The starting design is a 116-residue nanobody (VHH) directed at an RNA-binding protein, or possibly one domain of it. It has no reliably predicted position on that target. All structures and binding outcomes described here are computed, and none comes from an assay.

Target sequence: MDDKIEKVRVDKWLWWTRFYKTRSLSAKMISSGVVRLNSRRVRKPSAEITIDDVLTLRHGKVVRVIKVLSLEEGRKSYDKAKKMYEDIEQIK

Starting design: EVQLVESGGGLVQPGRSLTLSCAASGFTISVFYLGWYRQAPGKQRELVAAILGSYKQYADSVKGRFTISRDNAKNSIYLQMNSLRPEDTALYYCAADGLQSLDFYWGQGTQVTVSS

Residues are numbered sequentially along each chain, not by an antibody scheme. CDR1, CDR2 and CDR3 are the binder's variable loops. Each candidate makes one edit to the template, meaning the best design so far, and is compared with it.

## Candidate 1: Gly53Val

Gly53Val, in CDR2, is predicted to be tolerated. This candidate adopts a defined pose, with Val53 against target Glu89 and Ile91 and its backbone hydrogen-bonded to Glu89. The pose brings no clear predicted gain, so the starting design remains the template.

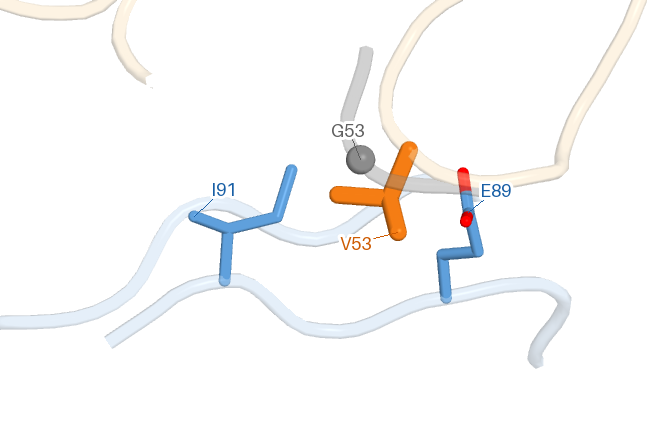
Gly53Val near target Glu89 and Ile91, with the old residue gray, the new one orange and target residues blue, as in all close-ups. These views use one predicted model apiece and draw its polar contacts as dashes; the description keeps to bonds found in a majority of the models.

## Candidate 2: Val31Trp

Val31Trp, in CDR1, leaves predicted binding about the same. The binder's placement is uncertain with either the small branched side chain or the large ring, so there are no dependable contacts to interpret. Val31 stays.

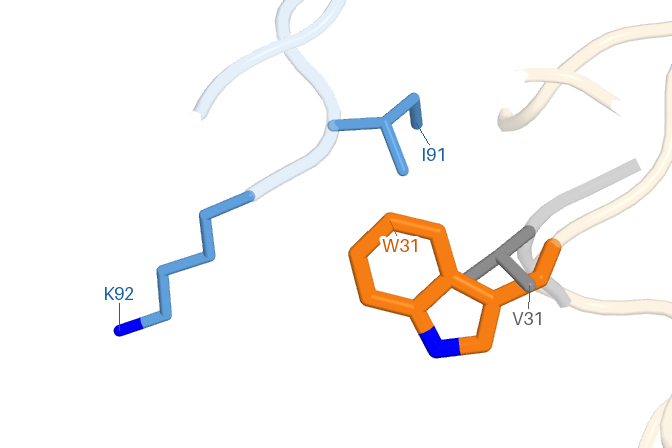
Val31Trp beside target Ile91 and Lys92.

## Candidate 3: Tyr33Glu

Tyr33Glu, also in CDR1, is predicted to be damaging. It exchanges an aromatic ring for a negatively charged side chain, but neither version settles into a trustworthy pose, so contacts cannot explain the loss. The template keeps Tyr33.

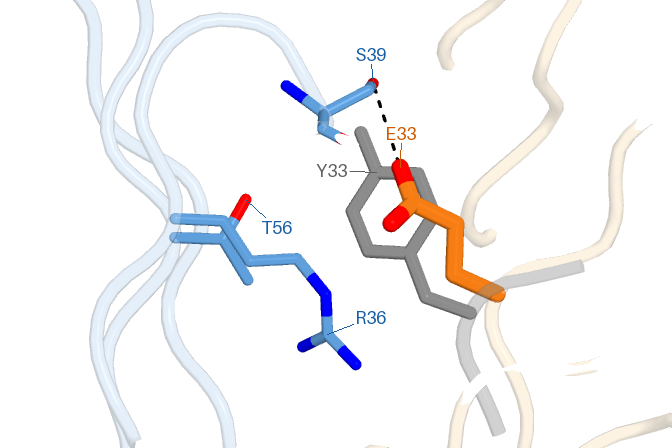
Tyr33Glu with target Arg36, Ser39 and Thr56.

## Candidate 4: Ser101Val

With Ser101Val in CDR3, predicted binding is essentially unchanged. Trading a hydroxyl for a nonpolar branch leaves the binder's position unresolved, and the edit is not kept.

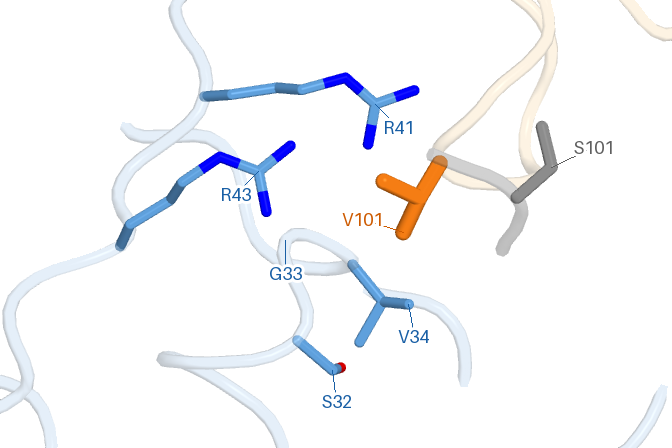
Ser101Val among target Ser32, Gly33, Val34, Arg41 and Arg43.

## Candidate 5: Gln100Phe

Gln100Phe, in CDR3, is predicted to be advantageous. The previously unplaced binder now has a defined pose, with Phe100 resting against target Val62, Val63, Ile91 and Lys92. The valines and isoleucine offer a hydrophobic surface, which probably suits an aromatic ring better than a polar amide. This candidate becomes the template.

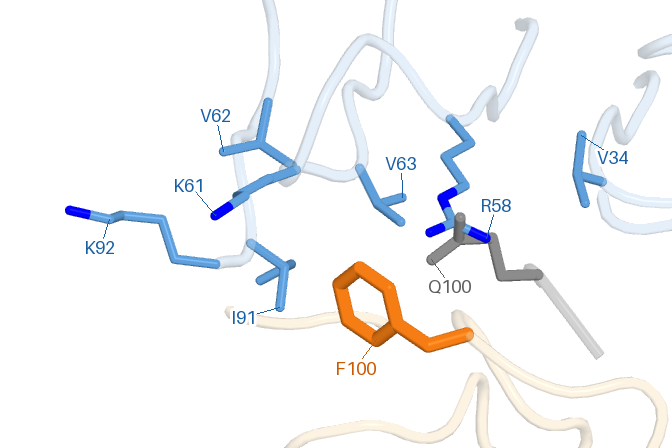
Gln100Phe with target residues including Val62, Val63, Ile91 and Lys92.

## Candidate 6: Ser54Val

The CDR2 edit Ser54Val is predicted to be tolerated. Ser54 hydrogen-bonds to target Glu89, whereas valine only grazes Ile88 and Glu89. Binder Tyr33 also loses its hydrogen bond to target Ser39. These bonds may contribute little overall, perhaps because water can replace them. Ser54 is retained.

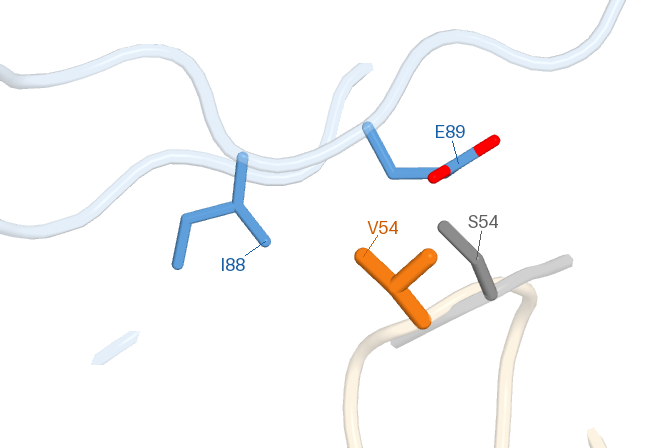
Ser54Val next to target Ile88 and Glu89.

## Candidate 7: Leu52Val

Predicted binding is stronger with Leu52Val in CDR2. Leucine touches target Val65 and Ile91, while the shorter valine reaches only Val65.

Elsewhere, binder Tyr33 moves its hydrogen bond from target Ser39 to the backbone of Asn38, and binder Asp97 settles against target Arg36. Hydrogen bonds from binder Gln57 to target Ser39 and from the binder's Gly98 backbone to Arg36 disappear. The smaller side chain may let the loops seat more comfortably, although this mixed exchange gives no single explanation. Val52 is carried forward.

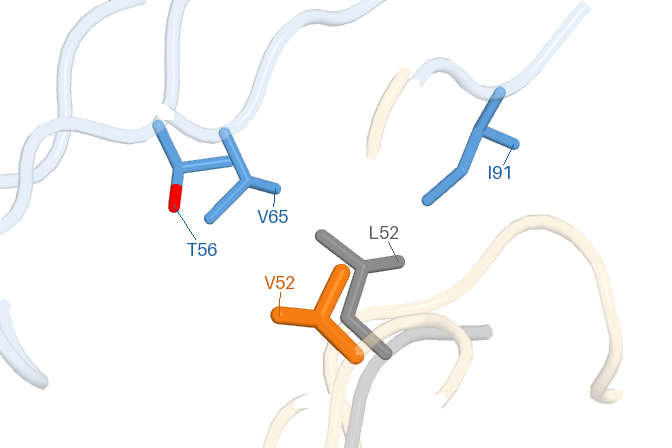
Leu52Val with target Thr56, Val65 and Ile91.

## Candidate 8: Asp97Gln

Predicted binding is weaker with Asp97Gln in CDR3. Aspartate forms salt bridges with target Arg36 and Arg41, which neutral glutamine replaces with hydrogen bonds. The backbones of binder Gly98 and Ser101 also lose their bonds to Arg41, though framework Leu47 gains contact with target Ser39. Removing a negative charge beside these arginines is the likely cost, and Asp97 stays.

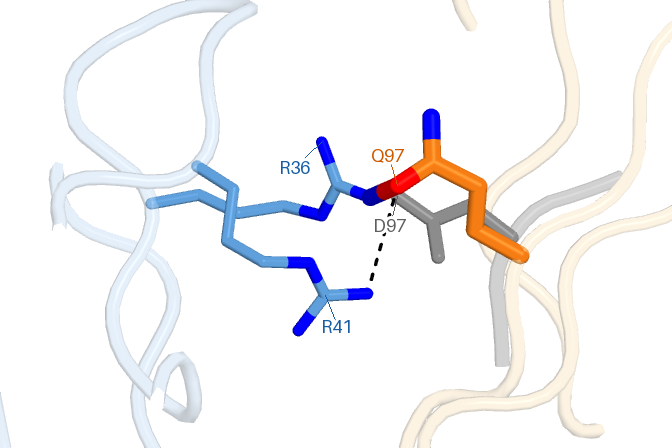
Asp97Gln beside target Arg36 and Arg41.

## Candidate 9: Leu102Arg

Leu102Arg, in CDR3, is predicted to be tolerated. Leucine only brushes target Ser32, Gly33, Arg41 and Arg43. Arginine adds a hydrogen bond to the Ser32 backbone but brings its positive charge close to Arg43, so attraction and repulsion may cancel. The template is unchanged.

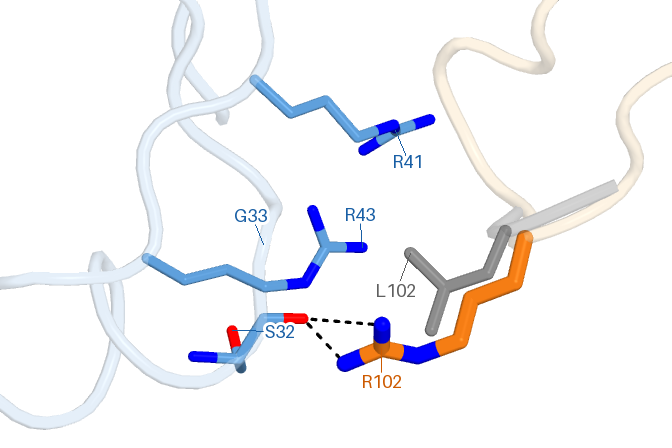
Leu102Arg among target Ser32, Gly33, Arg41 and Arg43.

## Candidate 10: Gln57Leu

Gln57Leu, in CDR2, makes little difference to predicted binding. Both side chains lie against target Asn38, suggesting that this contact does not require an amide. Gln57 remains.

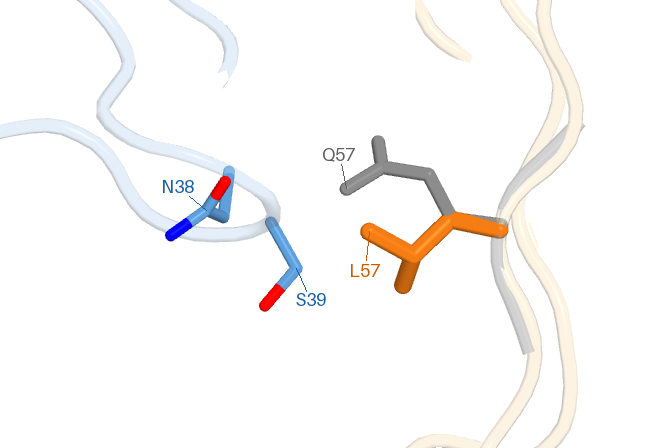
Gln57Leu near target Asn38 and Ser39.

## Candidate 11: Phe100Met

The CDR3 edit Phe100Met is predicted to be damaging. In this template, phenylalanine spans target Arg58, Val62, Val63, Ile91 and Lys92. Methionine keeps only Arg58 and Val63, and the backbone of binder Ser54 loses its hydrogen bond to target Glu89. Hydrophobicity alone seems insufficient, since a flexible chain covers less of this patch than a broad ring. Phe100 is kept.

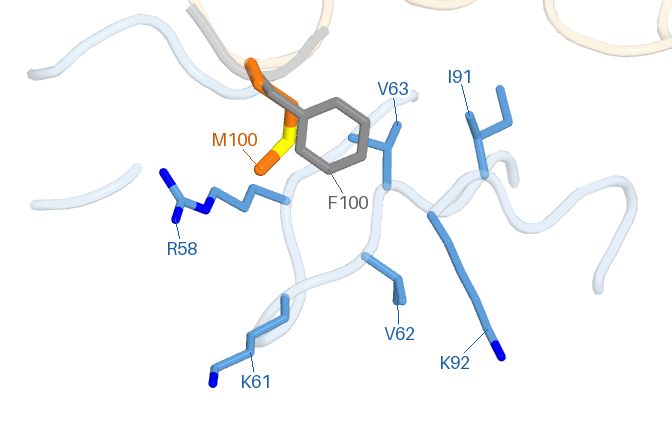
Phe100Met with target residues including Arg58, Val62, Val63, Ile91 and Lys92.

## Candidate 12: Val52Tyr

Val52Tyr, in CDR2, makes predicted binding much weaker. Valine sits against target Val65, but with tyrosine the binder can no longer be placed reliably. Given that valine also outperforms leucine, space here is probably limited. The template keeps Val52.

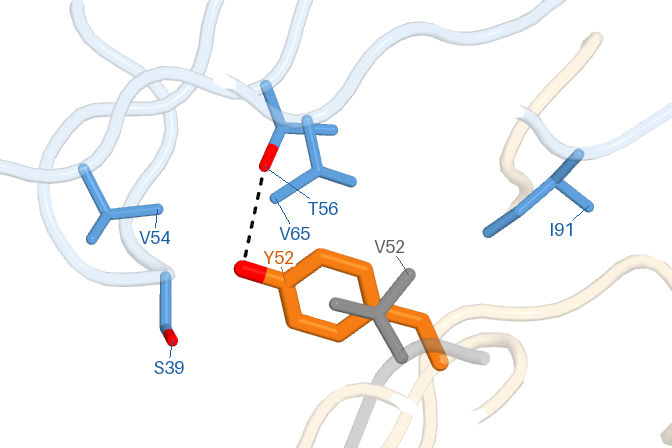
Val52Tyr among target Ser39, Val54, Thr56, Val65 and Ile91.

## Candidate 13: Tyr33Leu

The CDR1 edit Tyr33Leu is predicted to be advantageous. Tyrosine lies against target Arg36 and Ser39 and hydrogen-bonds to the Asn38 backbone. Leucine keeps only the Ser39 contact and adds one with Thr56.

Nearby, binder Leu47 meets target Arg40, binder Gln57 regains its hydrogen bond to Ser39, and binder Asp97 shifts its packing from Arg36 to target Arg41. The backbones of binder Gly98 and Ser101 release Arg41. A compact nonpolar side chain may give a fit that outweighs the lost hydrogen bonds. Leu33 joins the template.

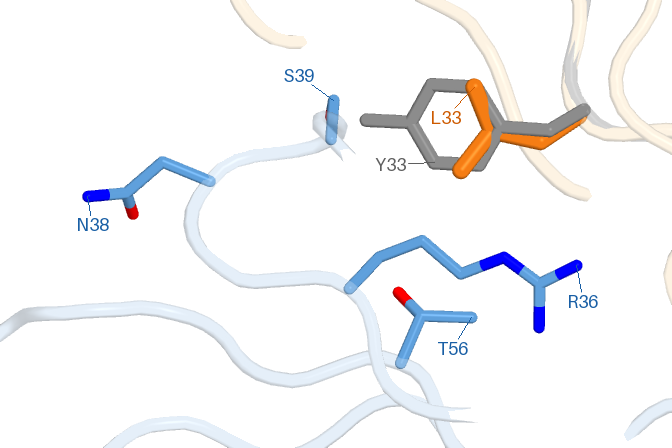
Tyr33Leu with target Arg36, Asn38, Ser39 and Thr56.

## Candidate 14: Leu99Ile

Leu99Ile, in CDR3, is predicted to be severely damaging. Leucine contacts target Val63 and Ile91, while isoleucine retains only Val63. Neighbouring binder Phe100 loses target Ile91 and Lys92 and picks up Lys61, and binder Leu33 gains target Arg36. Isoleucine is as large as leucine but branches nearer the backbone, which may disturb how both CDR3 residues meet the hydrophobic patch. Leu99 stays.

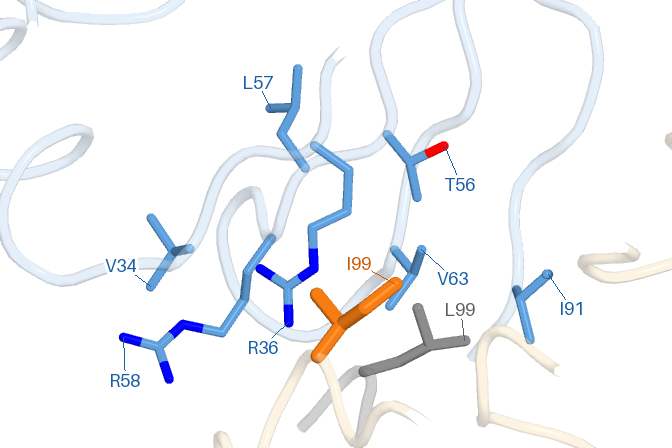
Leu99Ile with target residues including Arg36, Thr56, Val63 and Ile91.

## Candidate 15: Phe104Gln

With Phe104Gln in CDR3, predicted binding is weaker. The ring rests on target Arg41, whereas glutamine finds no lasting partner. Packing is also lost between binder Leu33 and target Thr56, binder Leu47 and target Arg40, and binder Asp97 and Arg41.

New hydrogen bonds, from binder Gln57 to the target's Asn38 backbone and from the binder's Gly98 backbone to Arg41, apparently do not compensate. Aromatic rings pair well with arginine's flat, charged group, which may explain the preference. Phe104 is retained.

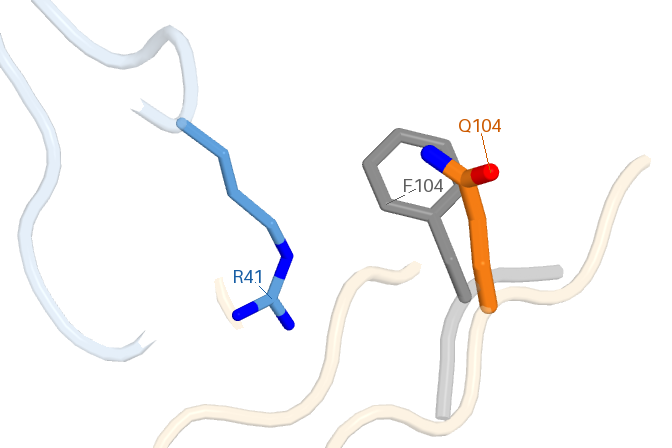
Phe104Gln beside target Arg41.

## Candidate 16: Leu33Trp

Leu33Trp, in CDR1, is predicted to be damaging. Tryptophan keeps target Ser39 but exchanges Thr56 for Arg36, much like the earlier tyrosine. Binder Asp97 again leans on Arg36, and the binder's Gly98 and Ser101 backbones again bond to target Arg41. Meanwhile, binder Leu47 leaves target Arg40, and binder Gln57 leaves target Asn38 and Ser39. Large rings here seem to impose a less favorable seating, so Leu33 remains.

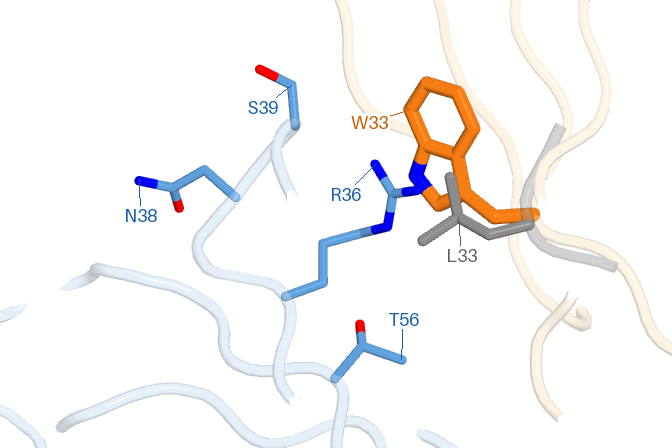
Leu33Trp with target Arg36, Asn38, Ser39 and Thr56.

## Candidate 17: Ser30Ala

Ser30Ala, in CDR1, is predicted to be tolerated. Serine makes only glancing contact with target Ile91, and alanine has no consistent partner, as might be expected at the rim of an interface. The edit is not carried forward.

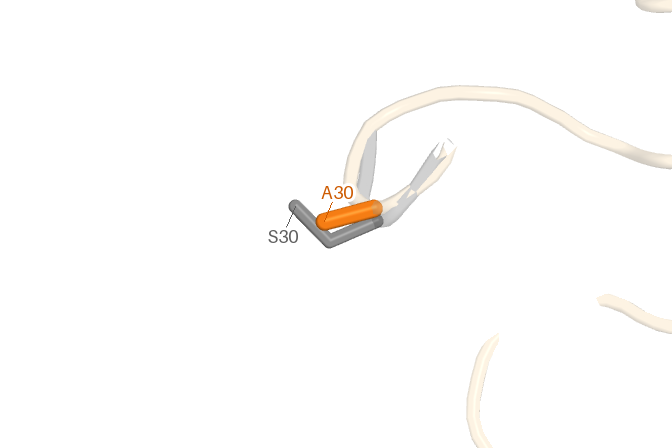
Ser30Ala, with no target residue close enough to draw.

## Candidate 18: Asp97Glu

With Asp97Glu in CDR3, predicted binding is much weaker. Glutamate preserves the salt bridges to target Arg36 and Arg41, but its packing moves from Arg41 to Arg36. Binder Leu33 swaps target Thr56 for Arg36, and the backbones of binder Leu102 and Asp103 lose their hydrogen bonds to Arg41. The extra methylene probably displaces the network around these arginines even though the charge is conserved. Asp97 stays.

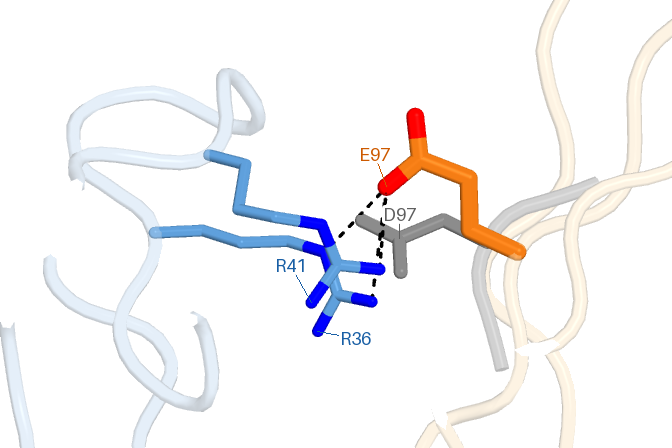
Asp97Glu beside target Arg36 and Arg41.

## The final design and its interface

The best design combines Gln100Phe, Leu52Val and Tyr33Leu. Its predicted binding is much stronger than that of the starting design, and its interface is modelled with confidence.

Final design: EVQLVESGGGLVQPGRSLTLSCAASGFTISVFLLGWYRQAPGKQRELVAAIVGSYKQYADSVKGRFTISRDNAKNSIYLQMNSLRPEDTALYYCAADGLFSLDFYWGQGTQVTVSS

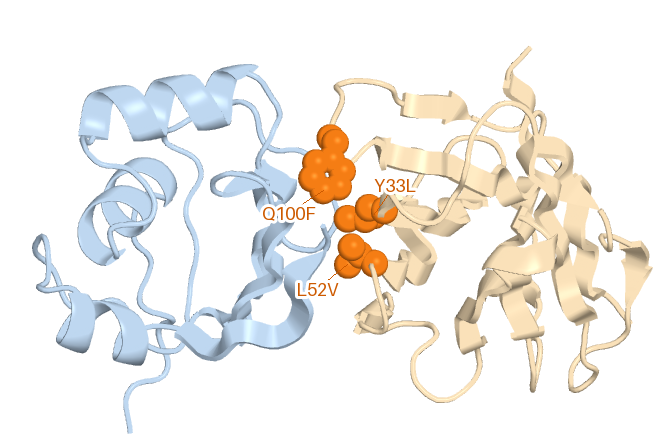
The final complex, with the target pale blue, the binder pale orange and the side chains that differ from the start as orange spheres.

The predictions favor a binder that covers the target's hydrophobic strand surface with well-matched shapes. An aromatic Phe100 spans target Val62, Val63, Ile91 and Lys92, with binder Leu99 beside it on Val63 and Ile91. At target Arg36 and Arg41, they favor a short acidic side chain, Asp97, supported by the binder's Phe104 ring and by backbone hydrogen bonds from its Gly98, Leu102 and Asp103.

In the other loops, modest nonpolar side chains are preferred at Val52, against target Val65, and Leu33, against target Ser39 and Thr56. Binder Tyr55 touches target Val54, Val65 and Ile88, and binder Leu47 touches target Arg40, but no edit tests their importance. Binder positions 30, 54, 57 and 102 accept the replacements tried without a predicted gain.

The predictions argue against large rings at binder positions 33 and 52, against giving up the rings at 100 and 104, and against neutralizing position 97. They also disfavor the seemingly conservative Leu99Ile and Asp97Glu, suggesting that this target needs side chains matched in branching and length as well as in chemistry.